# A minibinder against the strands and loops of LolA

A tryptophan set in a beta strand was the landmark of this site on LolA, an outer membrane lipoprotein carrier protein from Xanthomonadales. Around it lay phenylalanines, and beyond them loops rich in polar and charged side chains.

Target sequence: MNRIRPLACFALALTLSLGTAFSAQAASASDLLRHYDKTTYSGALDVYVDLYAAPDKNGKVGAPQRYPAKLLFERPDRFRLVLRPGAKNEFRAVSEAGIVRWLDLATGFSGKEEADKVTDPLALALLGTAGELLRFSAAKDLPVSKNAKLSGARFDPNAYGSGVESGLAWFDSDGQPVGFEFNMTDRSRVFVAVMSFAQNVPTKPDDFQL

The starting minibinder, 74 residues long: MIELTDEELEKIIKKGKNVEKKAEIIKEEVKDVKDKKEKRKAILNILRQLRNYQYKKGRTIPLSGVERKALKDL

Predicted starting complex, target first:
Amino acid sequence: MNRIRPLACFALALTLSLGTAFSAQAASASDLLRHYDKTTYSGALDVYVDLYAAPDKNGKVGAPQRYPAKLLFERPDRFRLVLRPGAKNEFRAVSEAGIVRWLDLATGFSGKEEADKVTDPLALALLGTAGELLRFSAAKDLPVSKNAKLSGARFDPNAYGSGVESGLAWFDSDGQPVGFEFNMTDRSRVFVAVMSFAQNVPTKPDDFQL
Amino acid sequence: MIELTDEELEKIIKKGKNVEKKAEIIKEEVKDVKDKKEKRKAILNILRQLRNYQYKKGRTIPLSGVERKALKDL
């Protein structure tokens, strides 16, 4: 929300005497999201990823499947993702120049695809969190949160292609991202809980290899 | 609605050794669905079952290419 301070030192005093006061408004969640997008060029994240299957016939959603993950990204187009780091079934993905290459250690399978044509819910959420697919052309505040420490903003779903129905970013009172939520067109949902975030870390080319 | 067993889902993942073959197996599973809109829904439902199955098995094989190939003419 915009702050209004039309009258500097003198005018503010006169405004107060006339009973008019401009309130300072906290930055909206959409402003926090836009600021994050404009100021974050690289980042290293430790996250938990909670994957929720689509609701059953009665509208019930089961417990999520939770995965640890590490993300490293350097905008505009580089990231490295490691899901289940150090486990026998570790999954790795790297991106450069709009091409995602991946390796699934559980099967030994590998492959590549265009980043803007990914439809898998887990992949969309992780690419979105790494900022590779995010386009913050329009963000709207969620219905008002009463928690002063957390604010949420809605992403433009068109920035993710056809697989995401809605996306949300959550910020703490310091403007740091703490979570990303992706609601998929197949009715699954992915929540990326940020455990740690190092903004604008230095990176090297070797950091973005399978 | 077509529901596949874990053994059938594993077969698609492993016997479909590439994107094209996975898509062919999925299209065969829905060949008797005549309506294009219902066939599209059935394909997406099988893909959802495959994704859920993979996640339970601790795998993360992307299926976006399979989806595009299986839906190409719908």
């Amino acid at each position: 929300m915009n702050r209004i301070r039309p009258l500097a030192c003198f005018a503010l005093a006169l405004t107060l005497s006339l009973g008019t006061a401009f309130s300072a408004q906290a930055a909206s969640a959409s402003d926090l999201l836009r600021h994050y997008d404009k100021t974050t060029y690289s980042g290293a994240l430790d996250v938990y990823v909670d994957l929720y299957a689509a609701p059953d016939k009665n509208g019930k959603v089961g417990a999520p499947q939770r995965y640890p993950a590490k993300l490293l990204f350097e905008r505009p187009d580089r990231f490295r993702l490691v899901l289940r780091p150090g486990a026998k079934n570790e999954f790795r993905a790297v991106s450069e120049a709009g091409i995602v290459r991946w390796l699934d250690l559980a099967t030994g399978f590998s492959g590549k695809e265009e980043a803007d044509k990914v439809t898998d819910p887990l992949a969309l959420a992780l690419l979105g969190t790494a900022g590779e697919l995010l386009r913050f052309s329009a963000a709207k505040d969620l219905p008002v949160s009463k928690n002063a420490k957390l604010s949420g903003a809605r992403f433009d779903p068109n920035a993710y292609g056809s697989g995401v129905e809605s996306g949300l970013a959550w910020f703490d009172s310091d403007g740091q991202p703490v979570g990303f939520e992706f609601n998929m067109t197949d009715r699954s949902r992915v929540f990326v809980a940020v455990m740690s975030f190092a903004q604008n870390v230095p990176t090297k080319p070797d950091d973005f290899q399978l | 609605m077509i529901e596949l067993t874990d053994e059938e889902l594993e077969k698609i993942i492993k016997k479909g050794k590439n994107v094209e073959k996975k898509a062919e197996i999925i299209k065969e599973e829905v060949k008797d669905v005549k309506d294009k809109k219902e066939k599209r829904k059935a394909i997406l439902n099988i893909l959802r079952q495959l994704r859920n199955y993979q996640y339970k098995k601790g795998r993360t094989i992307p299926l976006s290419g399979v989806e595009r190939k299986a839906l190409k003419d719908l």

Nothing was measured in the lab: structures and outcomes alike were computed. Each step made one or more swaps in the template, the best design up to that point, and every swap refers to a binder position.

## Helix 3, helix 4 and the loop between them

Step 1 combined Y55D, R59K and E67A, and modeling suggested that the binder lost affinity. Y55 in helix 3 had rested against target L51 and L122, R59 in the loop against T107, and E67 in helix 4 had hydrogen-bonded to T119. The variant could not be placed reliably. Putting a charge beside leucines may have been costly, but no swap could be singled out.

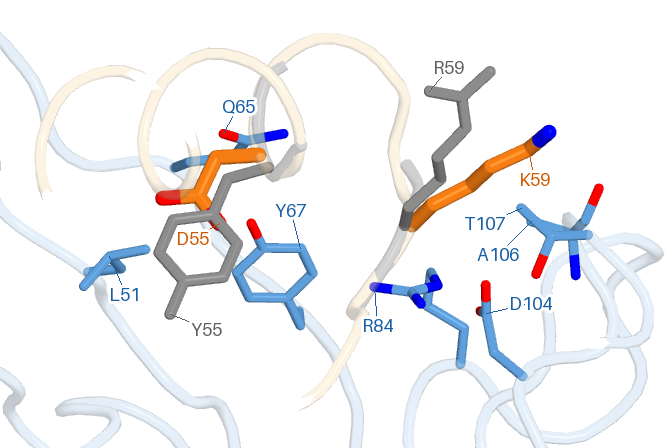
Y55D and R59K overlaid on the template's pose near target L51, Q65 and T107, with old side chains gray, new ones orange and target residues blue. The close-ups each come from a single predicted structure, whose polar contacts are dashed; the text follows the consensus of the predictions, so the two can differ.

Step 2 made Y55F alone, and the predicted interaction lost strength against the template. Phenylalanine should have been able to keep both the leucine packing and the backbone hydrogen bond to target Q65, yet the pose became uncertain. The contacts did not explain why the hydroxyl would matter.

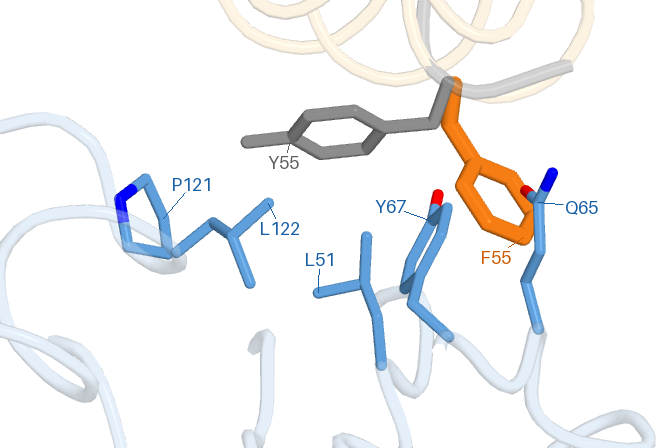
Y55F overlaid on the template's pose near target L51, Q65 and L122.

In step 3, with G58P, L63F and R68Y, the computed strength of binding shrank, and no dependable pose emerged. Binder G58 had made backbone hydrogen bonds to target R84 and N89, and L63 to D120, while R68 had bonded to the backbone of K117. Proline restricts a loop and tyrosine lacks arginine's charge, but their effects were not separated.

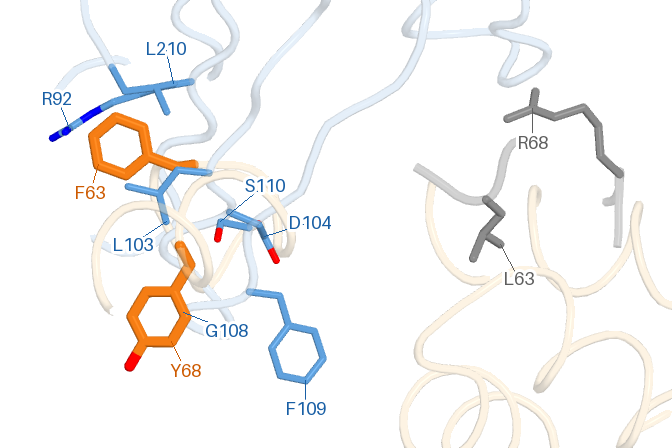
R68Y and L63F overlaid on the template's pose, with target D104, F109 and S110.

For step 4, R48F, binding was expected to be weaker than the template's. This helix 3 arginine had only leaned on target A54, a contact too modest to explain why the variant's placement became doubtful.

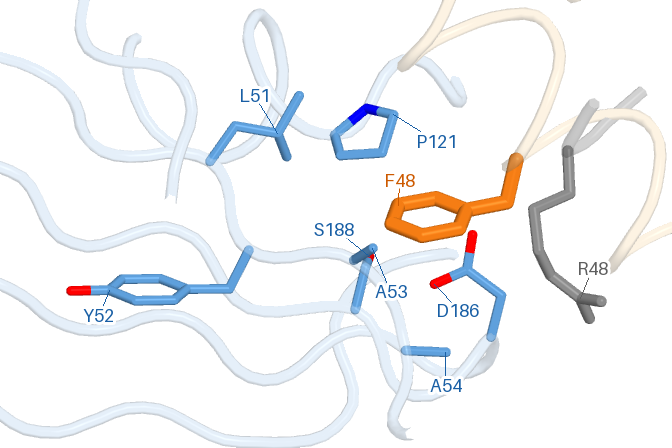
R48F near target A54, P121 and D186.

What T60V, G65D and E67V produced in step 5 was weaker predicted binding, with no settled pose. Binder T60 had touched target L83 and F91 and hydrogen-bonded to R84, G65 had grazed E113, and E67 had bonded to T119. Valine side chains cannot form such bonds, and aspartate might repel E113, so any of the swaps could have contributed.

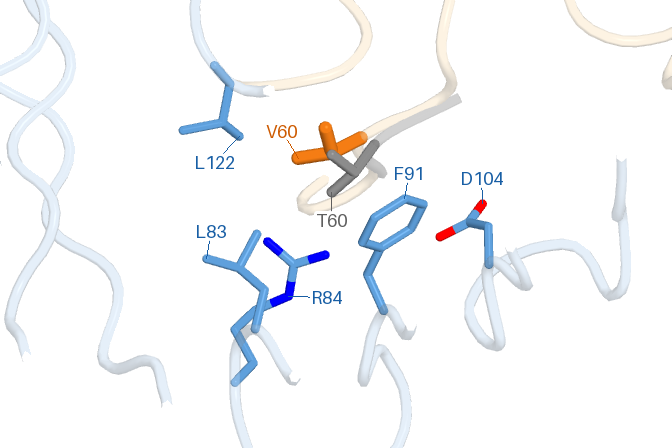
T60V overlaid on the template's pose near target L83, R84 and F91.

## The loop across the aromatic strands

Step 6 brought R59D, I61L and P62V, and modeling suggested a loss of affinity. Besides R59's contact with target T107, binder I61 had lain against W102, D104 and F109, and P62 against F91 and the tryptophan, W102. No trustworthy pose was found. Altered shapes on this aromatic patch, or a new acid near D104, were plausible causes.

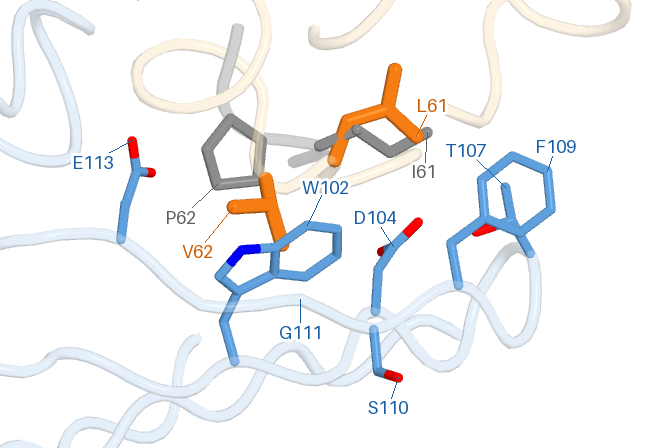
P62V and I61L overlaid on the template's pose near target W102, D104 and F109.

In step 7, the modeled interaction of the R59Q variant was weaker than the template's, and its position was unclear. Glutamine, shorter and uncharged, perhaps covered target T107 less well than arginine had.

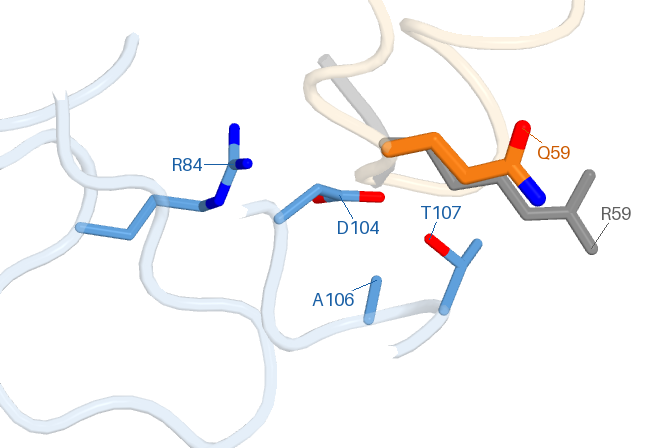
R59Q overlaid on the template's pose near target D104, A106 and T107.

With R59Y in step 8, the predicted strength of binding grew. Tyrosine kept the contact with target T107 and added A106, suggesting that a broad ring suited these small loop residues and that positive charge was dispensable here. Binder K14 and I61 also reached T107. Meanwhile binder R51 gave up its salt bridge to target D120, Y55 its contact with L122, and E67 its hydrogen bond to T119. This variant became the template.

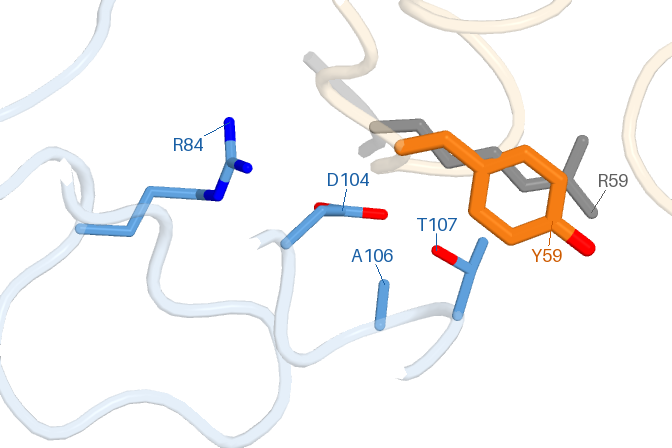
R59Y beside target A106 and T107.

For step 9, which combined Y55F, G58F and Y59F, binding was expected to be far weaker than the template's. The tyrosines had met target L51 and the A106–T107 pair, and G58 had bonded to N89 through its backbone. The variant had no credible pose. Y55F had already fared poorly alone, and a ring in place of glycine may have strained the loop, so little could be concluded about Y59's hydroxyl.

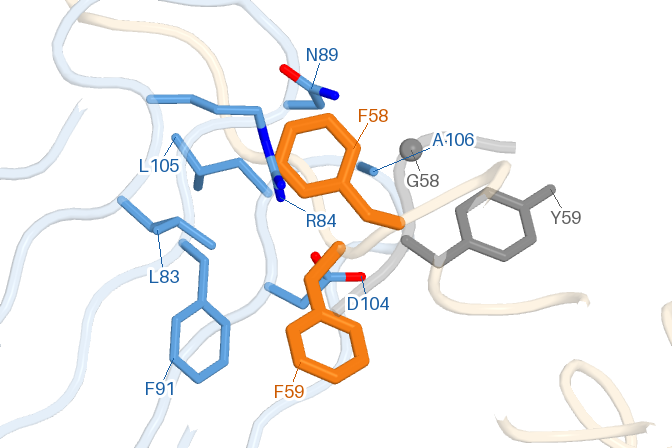
G58F and Y59F overlaid on the template's pose near target R84, N89 and A106.

## The polar contacts of helix 4 and the loop

Step 10, R68K, produced much weaker predicted binding and left the pose unresolved. Arginine had lain along target K117 and hydrogen-bonded to its backbone. Since lysine kept the charge, arginine's reach and its flat guanidinium group, rich in hydrogen-bond donors, probably mattered.

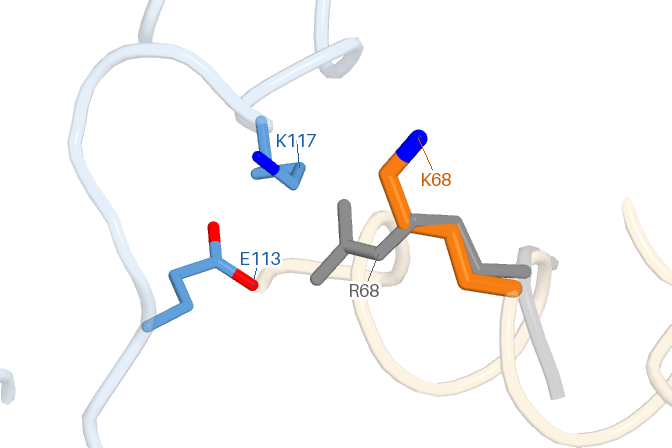
R68K near target E113 and K117.

Upon T60M in step 11, modeling suggested that the binder lost a great deal of affinity. In this template, threonine hydrogen-bonded to target R84, touched F91 and bonded through its backbone to D104. Methionine, longer and without a hydroxyl, may not have fitted this partly polar spot, and the variant found no firm placement.

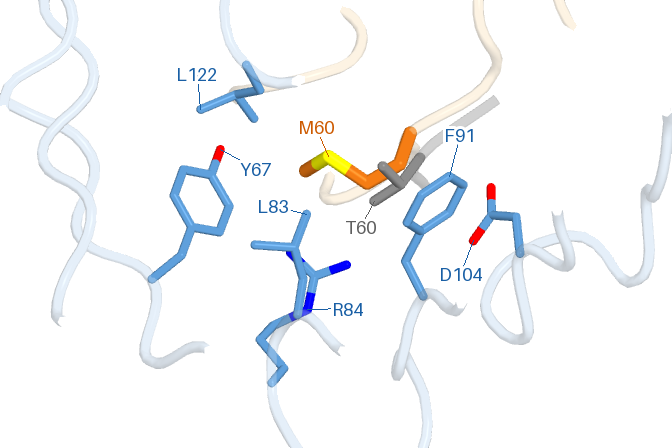
T60M near target R84, F91 and D104.

In step 12, the computed interaction of the R68M variant fell far below the template's, again without a reliable pose. Methionine could in principle lie along target K117 but could not donate a side-chain hydrogen bond to its backbone. Taken with R68K, this suggested that neither a long chain nor a charge was enough.

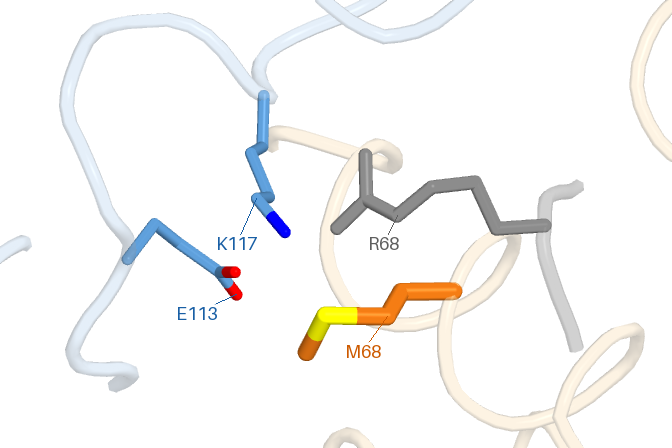
R68M near target E113 and K117.

With T60D in step 13, the predicted strength of binding shrank sharply, and the placement was doubtful. Aspartate might have paired with target R84, but it also brought a charge toward F91 and the acidic D104. Threonine's small, neutral, partly polar side chain seemed a better match than valine, methionine or aspartate, although valine was never tried alone.

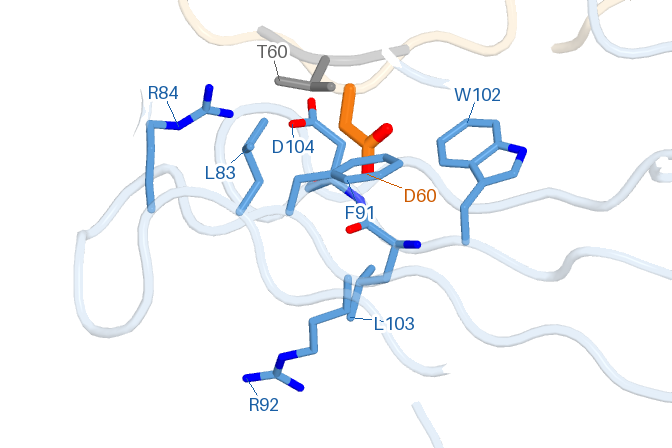
T60D overlaid on the template's pose near target R84, F91 and D104.

## Helices 1 and 2 and the rim of the site

For step 14, K22L, binding was expected to be stronger than the template's. The lysine in helix 2 had made no lasting target contact, whereas leucine settled against target F109, as did binder I13. Covering that ring with nonpolar side chains probably outweighed the losses: binder K14 left T107, and I61 left W102 and D104. The swap was carried forward.

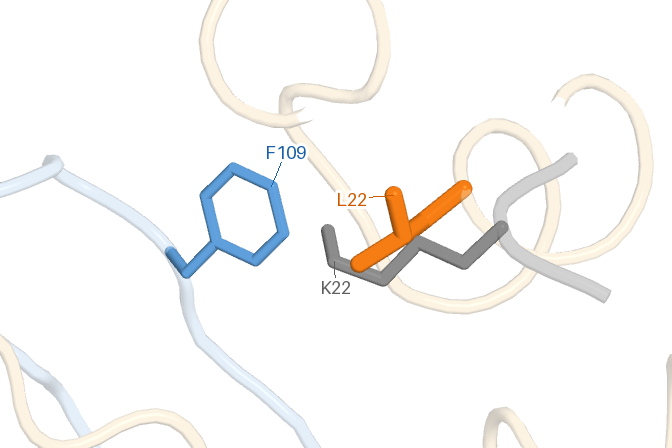
K22L beside target F109.

Step 15 joined I13Y, L63M and R68V, which produced far weaker predicted binding and no convincing pose. I13 in helix 1 had touched target F109, and L63 had bonded to D120 through its backbone. R68 by now had a salt bridge to E113 as well as its hold on K117. Losing that arginine could have been enough, given its earlier swaps, but the other changes were not isolated.

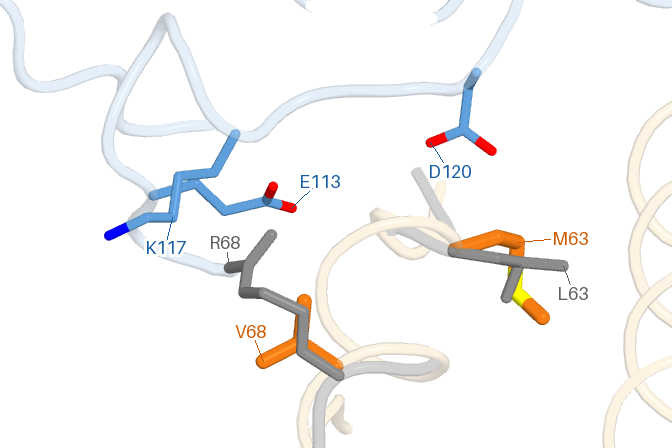
R68V and L63M overlaid on the template's pose near target E113, K117 and D120.

Upon V19Q, E29K and Q54A in step 16, modeling suggested that the binder gained affinity. Valine in helix 2 had touched target W102. Glutamine kept that contact, reached G111 and hydrogen-bonded to the backbone of K112, as an amide is well suited to do along a strand. Binder K17 also formed a backbone-to-backbone bond with target S110, while I13 shifted from F109 to T107 and I61 left T107. Positions 29 and 54 had no steady target contact before or after, which made V19Q the likeliest contributor, though it was not tested alone. All three swaps entered the template.

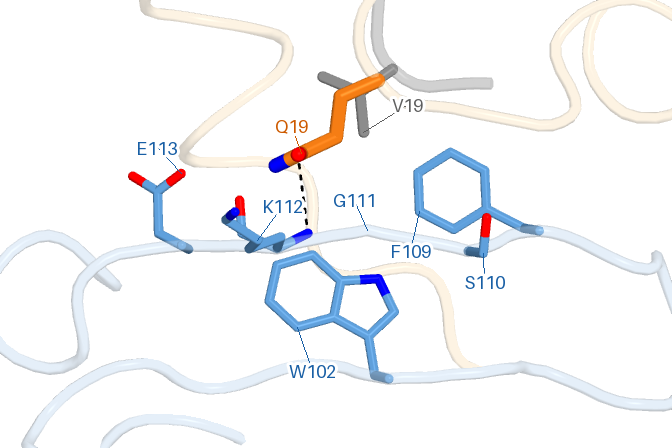
V19Q beside target W102, G111 and K112.

In step 17, the predicted interaction of the L63R variant kept about the strength of the template. Leucine's backbone bond to target D120 gave way to packing on D120 and a salt bridge with D186. Binder R51, N52 and Y55 gained contacts with target L51, Q65 and R66 respectively, while S64 lost packing on T119 and R68 on K117. Gains and losses apparently cancelled, and the template stayed as it was.

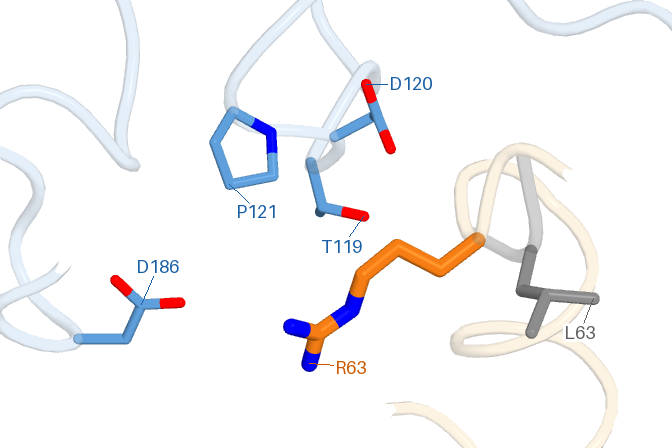
L63R near target D120 and D186.

## The assembled interface

The best design came from step 16 and carried V19Q, K22L, E29K, Q54A and R59Y. Its modeled interface was confident, and its predicted binding was far stronger than the starting design's.

Its sequence: MIELTDEELEKIIKKGKNQEKLAEIIKEKVKDVKDKKEKRKAILNILRQLRNYAYKKGYTIPLSGVERKALKDL

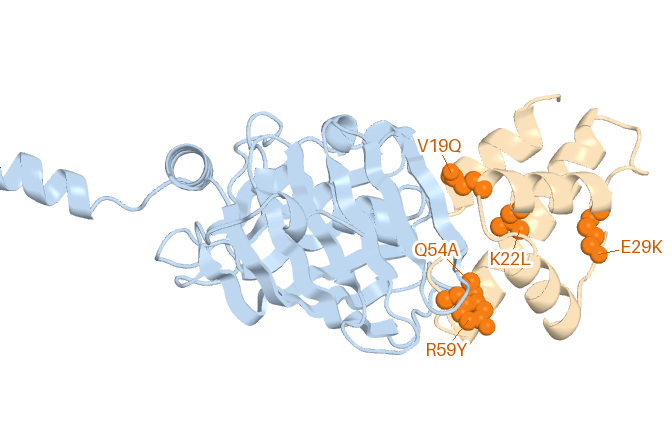
The final complex, with the target pale blue, the binder pale orange and the side chains that differ from the start as orange spheres.

The predictions favored a binder loop fitted closely to the target's aromatic strands: glycine at 58 by R84 and N89, tyrosine at 59 over A106 and T107, and threonine at 60 between R84 and F91. I61 on F109 and P62 on F91 and W102 completed that loop, although neither they nor G58 were varied alone. From helix 2, the predictions favored a nonpolar leucine at 22 against F109 and, less certainly, a glutamine at 19 reaching the K112 backbone. In helix 4, S64 held T119, and arginine was preferred at 68, facing E113 and K117, while position 63 accepted leucine or arginine.

The swaps to avoid, by these predictions, were methionine or aspartate at 60, lysine or methionine at 68, glutamine at 59, and phenylalanine at 48 or 55. Even a conservative swap could lower predicted affinity, and an added salt bridge did not necessarily raise it.